Biochemist: The target is riboflavin kinase from an unclassified Acidobacteriota bacterium: MQNAGANPFRVRGLVMSGAGRGAEFLSLEWVQKELRRQLFLIPYPGTLNLRVPPEDRDALFARRHSFLRIADPASPECPGYLERVILRANGGVCPSAYLILPELTMYNDVLEIISAYNLRQKLNLQDGDAVDVEEFLGG

The starting binder is a 65-residue minibinder: MFFLYFSLIFPKFKKNPEFKKAFEEYKKVAKEAEKSGDKKEAGKKRRAAAVVVVSIGQRLHAEAQ

Folding the sequences together gives this model.
Amino acid sequence: MQNAGANPFRVRGLVMSGAGRGAEFLSLEWVQKELRRQLFLIPYPGTLNLRVPPEDRDALFARRHSFLRIADPASPECPGYLERVILRANGGVCPSAYLILPELTMYNDVLEIISAYNLRQKLNLQDGDAVDVEEFLGG
Amino acid sequence: MFFLYFSLIFPKFKKNPEFKKAFEEYKKVAKEAEKSGDKKEAGKKRRAAAVVVVSIGQRLHAEAQ
Repeated sequence: MQNAGANPFRVRGLVMSGAGRGAEFLSLEWVQKELRRQLFLIPYPGTLNLRVPPEDRDALFARRHSFLRIADPASPECPGYLERVILRANGGVCPSAYLILPELTMYNDVLEIISAYNLRQKLNLQDGDAVDVEEFLGG
Repeated sequence: MFFLYFSLIFPKFKKNPEFKKAFEEYKKVAKEAEKSGDKKEAGKKRRAAAVVVVSIGQRLHAEAQ
């Protein structure tokens, strides 16, 4: 049962290039197992990275305990948090994406998004394009 | 960096005294931030504590190379 007390979130970010580490994270065996087990997701090997206002990222992080938790079984103290989102950009929509928030990060103004799709290709994105990220509340 | 942290750094170094101390401080600060009336300042403290943990882990990882 979803937490009925939370308002759906909506944030806007600008597409940015990452350090190329999304594919590396997504190739980890425990990550693939958790994504398949909990979300039935086989991700495209890459993340869409969005520059967002730090205050927007903080607000999302404060809600993390209402999101789906994944962790390496060897290190349950250091989870990541996943929430399904709808992406809107360039006149297109992708309702099949997930926001990932790590418990620990160097960044205060970046969101990382994963999907079964190559999101840059699906939404025709280039660096600097605006993307709206909206919580999917389903059913 | 962030995904190396989730997969390689934390399990390898979670028992290292410097890393463990920093992570215990992070947990304390993060819990305080959830209760704080000054959310902006508490959030800044939590992020600073997270950066310390990540920085220590990155240094330890580099030294192990």

Where do they meet?

Structural biologist: The binder's first helix lies against target Phe25 and the loop around Cys78. Its second and third helices cover the target loop from Glu103 to Asn108 and reach Phe61 and Arg64. All structures and binding outcomes here are computed, not measured.

Biochemist: With Phe6→Met + Phe23→Ser + Tyr26→Thr, does the binder hold on any differently?

Structural biologist: Yes, it is predicted to hold far less well, with no reliable pose. The old rings covered target Cys78, Glu77 and Leu104, and Tyr26 hydrogen-bonded to target Glu103. Removing all three probably strips too much packing.

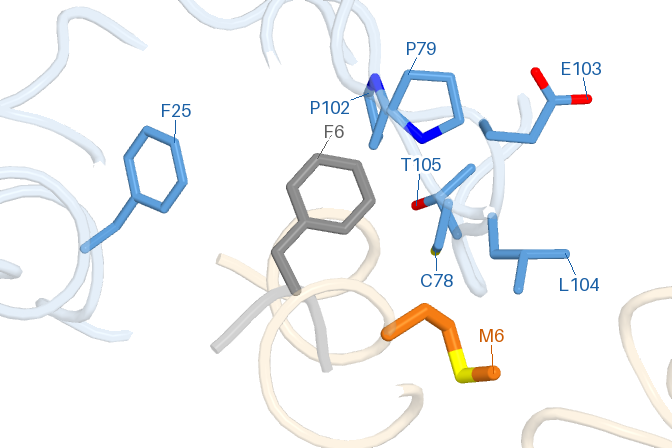
Phe6→Met laid onto the earlier pose near target Cys78, with the old side chain gray, the new orange and target residues blue. Only one of the repeated predictions is pictured each time, with dashes for its possible hydrogen bonds; the discussion ignores those that don't recur across predictions.

Biochemist: Is binding lower or higher after Phe23→Tyr + Tyr26→Phe + Lys39→Asp + Gln58→Lys?

Structural biologist: Much lower, by prediction, and the pose shifts. Phe26 lacks the hydroxyl and loses the hydrogen bonds to target Glu103, while Tyr23 leaves target Leu104. These are likelier causes than Asp39 or Lys58, which make no lasting contact.

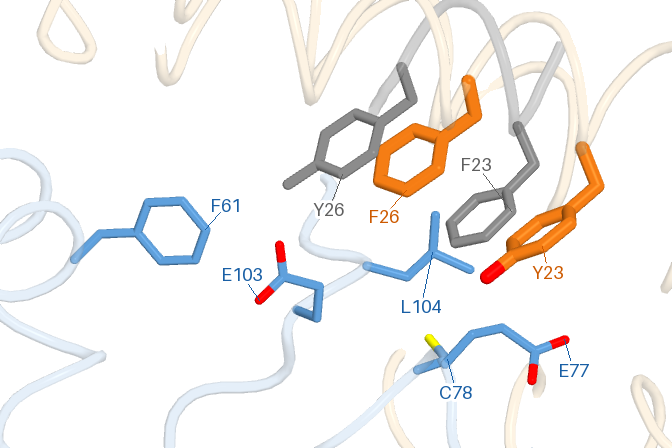
Tyr26→Phe and Phe23→Tyr, with target Glu77, Glu103 and Leu104.

Biochemist: What happens to affinity with Phe10→Leu + Glu34→Met?

Structural biologist: Predicted affinity falls, and the binder shifts. Leu10 gives up the ring's packing on target Ser75, Glu77 and Cys78. Uncharged Met34 touches target His65 but cannot keep the salt bridge to Arg64.

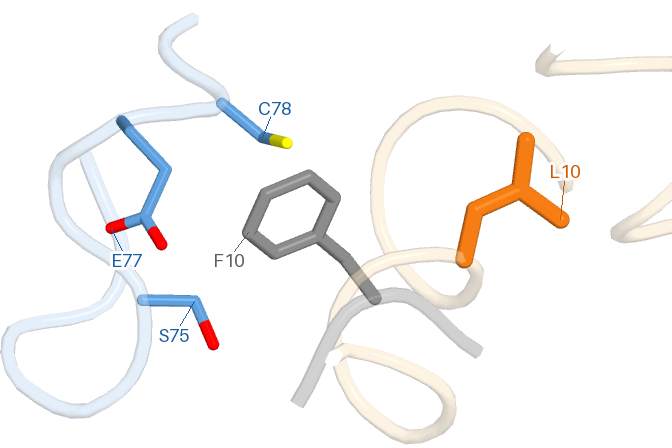
Phe10→Leu, with target Ser75, Glu77 and Cys78.

Biochemist: Would Lys14→Gln + Phe23→Asn + Glu34→Lys + Arg46→Tyr make the complex more or less stable?

Structural biologist: Far less stable in the prediction, which settles on no clear pose. Possibly Lys34 repels target Arg64, and small, polar Asn23 covers target Leu104 poorly.

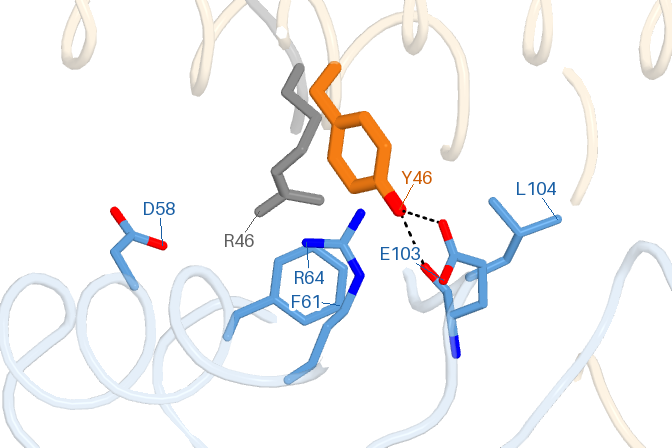
Arg46→Tyr, with target Asp58, Phe61 and Arg64.

Biochemist: Is Leu4→Gln + Phe10→Ser + Glu34→Tyr + Ala50→Val positive, negative or null for affinity?

Structural biologist: Strongly negative, the prediction suggests, again without a dependable pose. Leu4 and Ala50 only grazed the target, so I suspect the missing Phe10 ring and Glu34 charge, though neither is isolated.

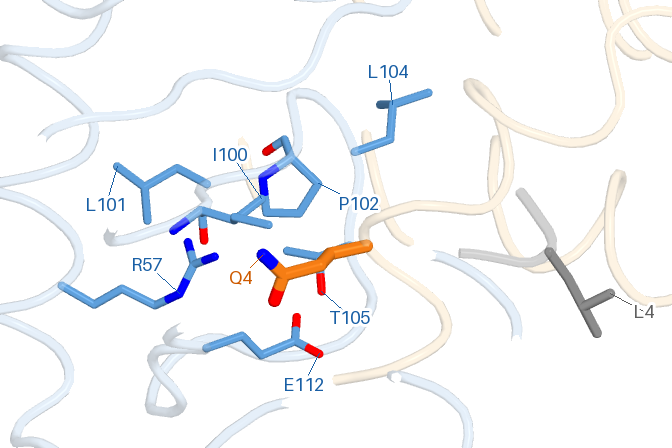
Leu4→Gln laid onto the earlier pose, with target Ile100, Pro102 and Glu112.

Biochemist: Does Phe3→Leu + Arg47→Met change the binder's hold?

Structural biologist: Not really; the predicted hold is about the same, so the starting design remains the incumbent. Position 3 trades target Phe25 for Ile100 and Glu112. Met47 lies along target Thr105 to Asn108, while binder Arg46 takes over its salt bridge to target Asp58.

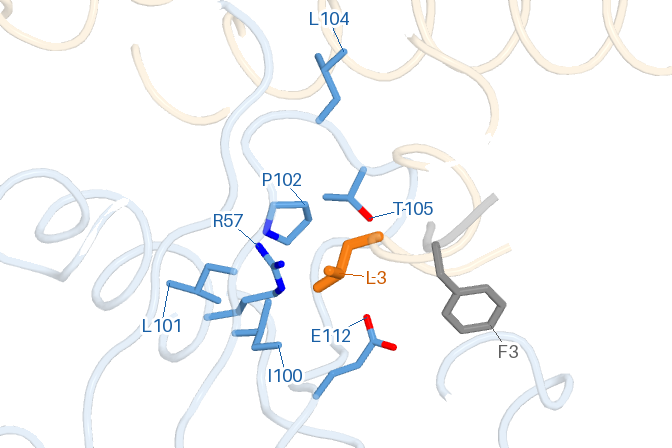
Phe3→Leu, the old binder laid onto the new pose, with target Ile100 and Glu112.

Biochemist: Is binding lower or higher after Leu4→Phe + Tyr5→Glu + Ser7→Gln + Arg47→Phe?

Structural biologist: Higher, as modelled, and this becomes the incumbent. Three weakly engaged positions find target partners: Phe4 nestles against Phe25 and Ile100, Glu5 pairs with Arg21, and Gln7 hydrogen-bonds to the Cys78 backbone. Phe47 covers target Met106 to Asn108, with binder Arg46 again taking over Asp58. The four share the credit.

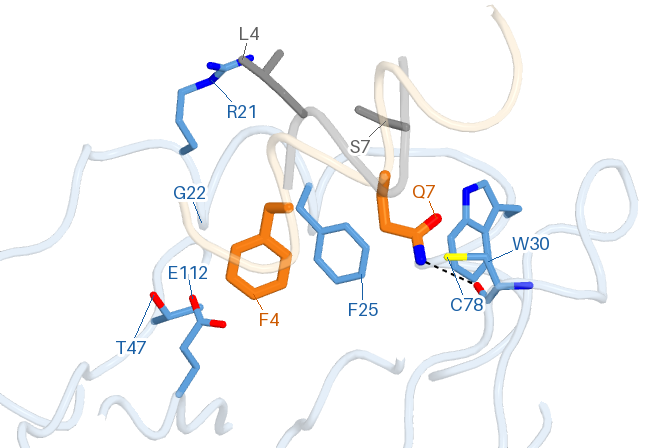
Leu4→Phe and Ser7→Gln, the old binder laid onto the new pose, with target Phe25 and Cys78.

Biochemist: What does Gln7→Met + Phe10→Trp + Gly43→Lys do to affinity?

Structural biologist: Computed affinity falls. Met7 adds packing but loses the hydrogen bond to target Cys78, and Trp10 drops target Glu77. Lys43 meets target Asp58, whose salt bridge with binder Arg46 disappears. Extra bulk apparently fails to repay the lost polar contacts.

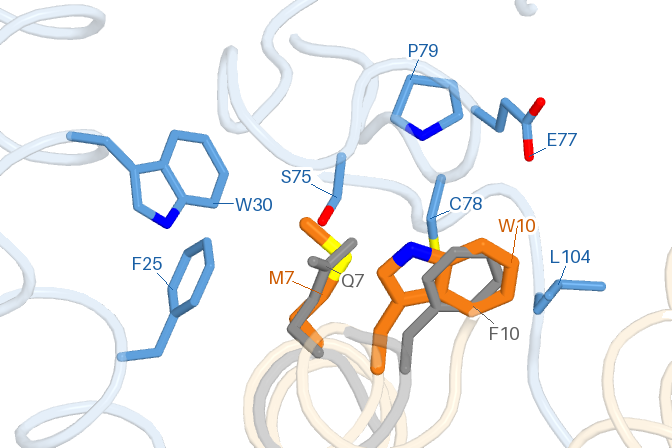
Phe10→Trp and Gln7→Met, with target Trp30, Glu77 and Cys78.

Biochemist: Is the complex more or less stable with Met1→Thr + Gln7→Leu + Ala50→Phe?

Structural biologist: It is predicted to be much less stable, and the binder cannot be placed reliably. Leucine cannot replace Gln7's side-chain hydrogen bonding, and Phe50 may crowd target Leu104 and Thr105. Met1 bound target Tyr107 through backbone, so Thr1's effect is unclear.

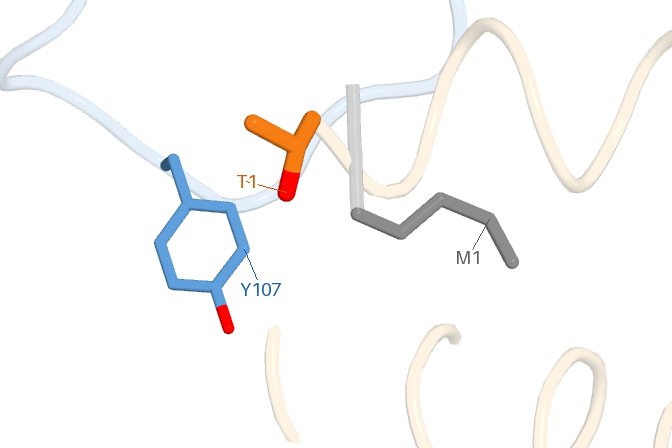
Met1→Thr, with target Tyr107.

Biochemist: How would you rate Leu8→Tyr + Pro11→Gly + Ala50→Ser?

Structural biologist: Positive for predicted affinity, and it is the new incumbent. Tyr8 moves from target Glu24 and Leu28 onto Phe25. Ser50, still small, adds a hydrogen bond to the target's Thr105 backbone. Gly11 hardly touches anything, though removing proline may relax the helix.

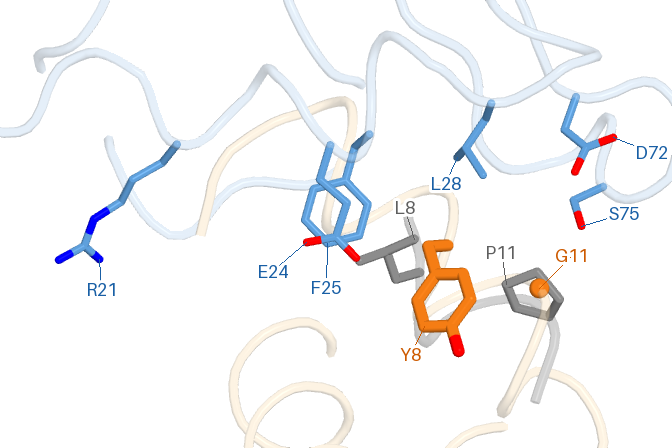
Leu8→Tyr and Pro11→Gly, with target Phe25, Leu28 and Ser75.

Biochemist: With Gly11→Gln + Lys14→Leu, does the binder hold on differently?

Structural biologist: Not appreciably in the prediction, so the incumbent stays. Gln11 gains packing on target Ser75, while Leu14 forfeits hydrogen bonds to target Ala74 and Ser75. The effects may cancel.

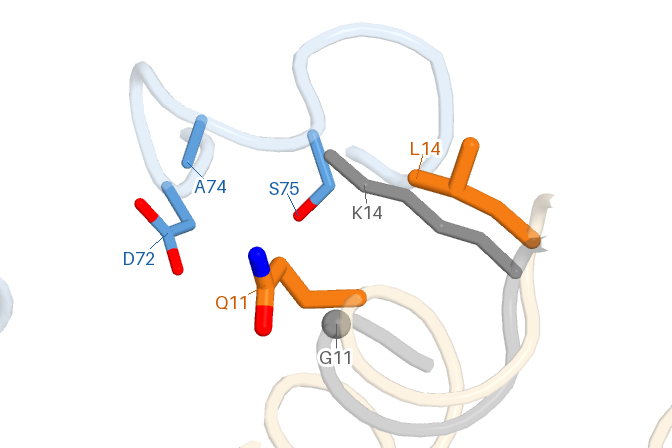
Lys14→Leu and Gly11→Gln, with target Ala74 and Ser75.

Biochemist: Is binding lower or higher after Phe2→Tyr + Gly11→Arg?

Structural biologist: Predicted binding is higher, and this design takes over as incumbent. Tyr2 keeps the same target neighbours, Asn49, Tyr107 and Glu112. Arg11 reaches target Asp72 to form a salt bridge, the more obvious gain, although the substitutions come together.

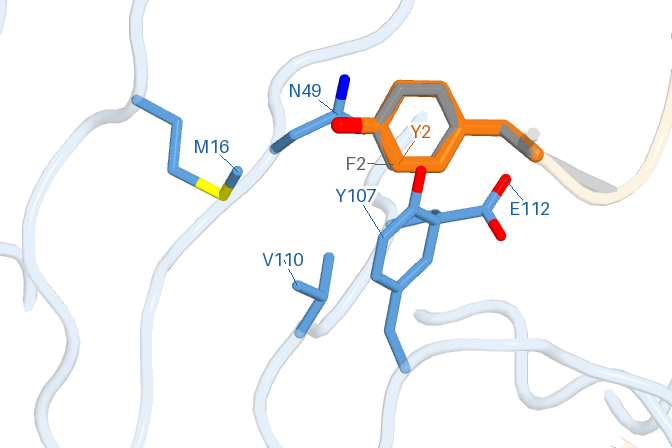
Phe2→Tyr, with target Asn49, Tyr107 and Glu112.

Biochemist: What happens to affinity with Glu5→Tyr + Gln58→Met?

Structural biologist: It is expected to fall. Tyr5 rests on target Phe25, as Glu5 does by now, and Met58 gains packing on target Met106, so local contacts explain little. Elsewhere, binder Met1 loses its hydrogen bond to target Tyr107, and binder Phe6 leaves target Cys78.

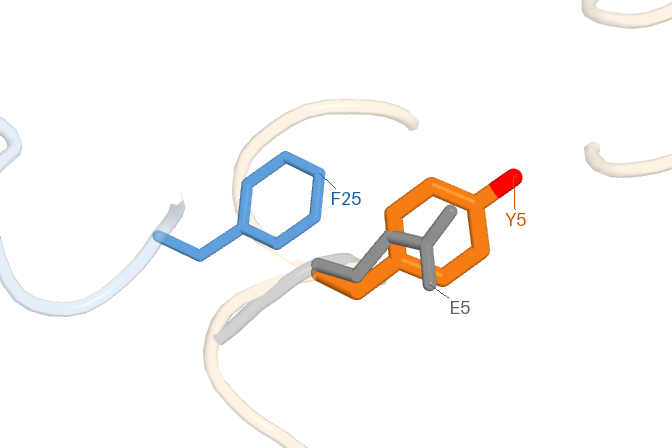
Glu5→Tyr, with target Phe25.

Biochemist: Would Glu34→Gln + Arg46→Tyr leave the complex more or less stable?

Structural biologist: Less stable, as computed. Two salt bridges go: binder Glu34 with target Arg64, and binder Arg46 with its current target partner, Glu103. Tyr46 keeps target Phe61 and replaces a like-charge approach to Arg64 with a hydrogen bond, seemingly insufficient compensation.

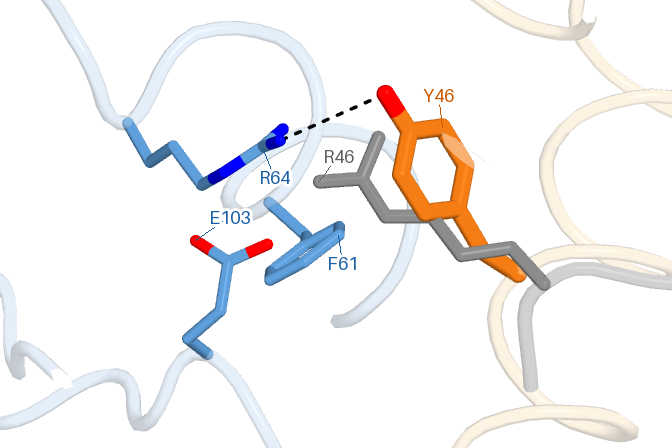
Arg46→Tyr, with target Phe61, Arg64 and Glu103.

Biochemist: Is Tyr2→Arg + Phe3→Tyr + Lys14→Tyr positive, negative or null?

Structural biologist: Strongly negative for predicted affinity. Arg2 leaves target Tyr107, and Tyr14 loses the hydrogen bond to target Ser75. Yet Arg2 and Tyr3 gain hydrogen bonds to target Asn49 and Gly80, so contacts hardly explain the size of the drop.

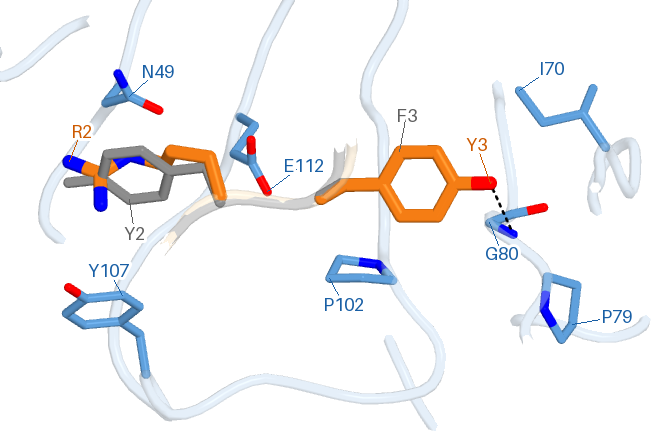
Phe3→Tyr and Tyr2→Arg, with target Asn49, Gly80 and Tyr107.

Biochemist: Does Met1→Phe + Phe10→Leu + Glu34→Asp + Arg46→Glu alter the hold?

Structural biologist: Yes, the modelled hold is far weaker. Phe1 abandons target Tyr107, Leu10 covers less of the target, and shorter Asp34 misses target Arg64. Glu46 pairs with Arg64 instead, but sits near the like charge of target Glu103. Binder Phe3 also loses its backbone bond to target Glu112.

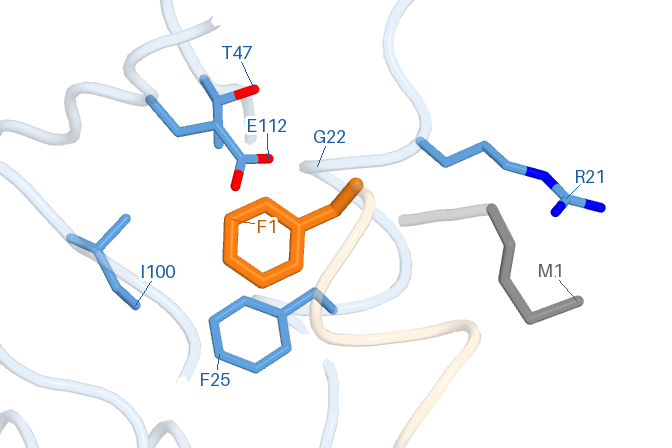
Met1→Phe, the old binder laid onto the new pose, with target Arg21 and Glu112.

Biochemist: Is binding lower or higher after Tyr2→Phe + Arg11→Ser?

Structural biologist: Lower, by prediction. Phe2 exchanges target Asn49 for Val110, and Ser11 cannot make the salt bridge to target Asp72. That supports the value of Arg11 without separating it from Tyr2.

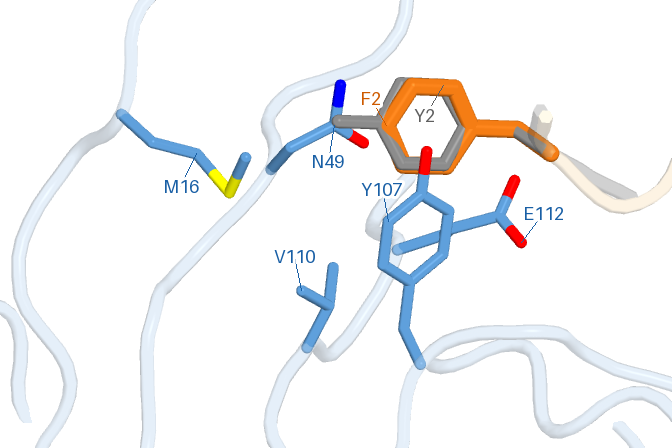
Tyr2→Phe, with target Asn49, Tyr107 and Val110.

Biochemist: What does Phe3→Trp + Glu5→Asn do to affinity?

Structural biologist: Predicted affinity falls. Trp3 touches more of the target, but binder Phe4 loses target Leu26, Val31 and Ile100, and Asn5 leaves target Phe25. The larger ring may displace its neighbour from a good hydrophobic seat.

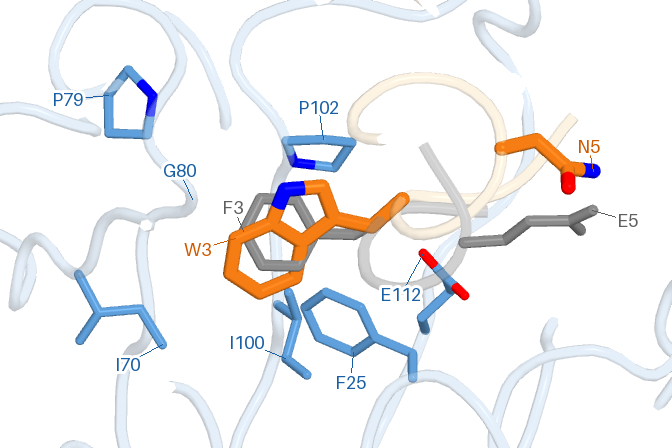
Phe3→Trp and Glu5→Asn, with target Phe25, Pro79 and Ile100.

Biochemist: Is the complex more or less stable with Tyr2→Asp + Phe6→Trp + Lys14→Ser + Phe47→Tyr?

Structural biologist: Far less stable in the model. Asp2 swaps ring packing for probable repulsion from target Glu112, Trp6 leaves target Cys78, and Ser14 loses contact. Tyr47's added hydrogen bond to the target's Met106 backbone does not rescue the design.

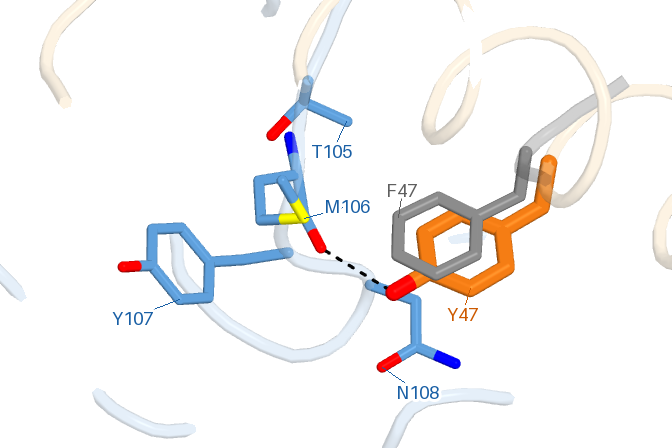
Phe47→Tyr, with target Met106, Tyr107 and Asn108.

Biochemist: Which design is best overall?

Structural biologist: The incumbent, carrying Phe2→Tyr + Leu4→Phe + Tyr5→Glu + Ser7→Gln + Leu8→Tyr + Pro11→Arg + Arg47→Phe + Ala50→Ser. It is predicted to bind far better than the start, with a confidently modelled interface.

Its sequence is: MYFFEFQYIFRKFKKNPEFKKAFEEYKKVAKEAEKSGDKKEAGKKRFAASVVVVSIGQRLHAEAQ

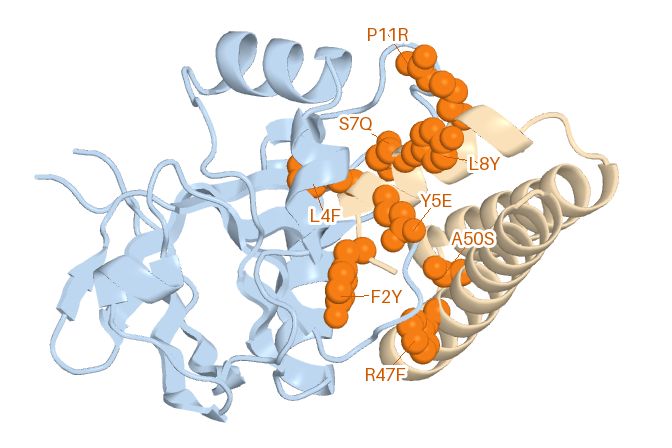
The final complex, target pale blue and binder pale orange, with side chains that differ from the start as orange spheres.

Biochemist: So what does this target want from a binder?

Structural biologist: The predictions favor aromatic packing framed by polar contacts, though each position is judged alongside other substitutions. Binder Phe3 and Phe4 fill the hydrophobic patch around target Phe25, Ile100 and Pro102, with Tyr2 and Tyr8 alongside. Binder Phe6, Phe10 and Phe23 cover target Glu77, Cys78 and Leu104, while binder Phe47 and the third helix's valines line the target's Leu104 to Asn108 stretch.

For hydrogen bonds, they favor binder Gln7, Tyr26 and a small Ser50, facing target Cys78, Glu103 and Thr105. For salt bridges, they favor binder Arg11, Glu34 and Arg46, opposite target Asp72, Arg64 and Glu103. They disfavor designs that shrink the central rings, enlarge positions 3, 6 or 10 to tryptophan, put bulk at 50, or bring acidic side chains beside target Glu103 or Glu112.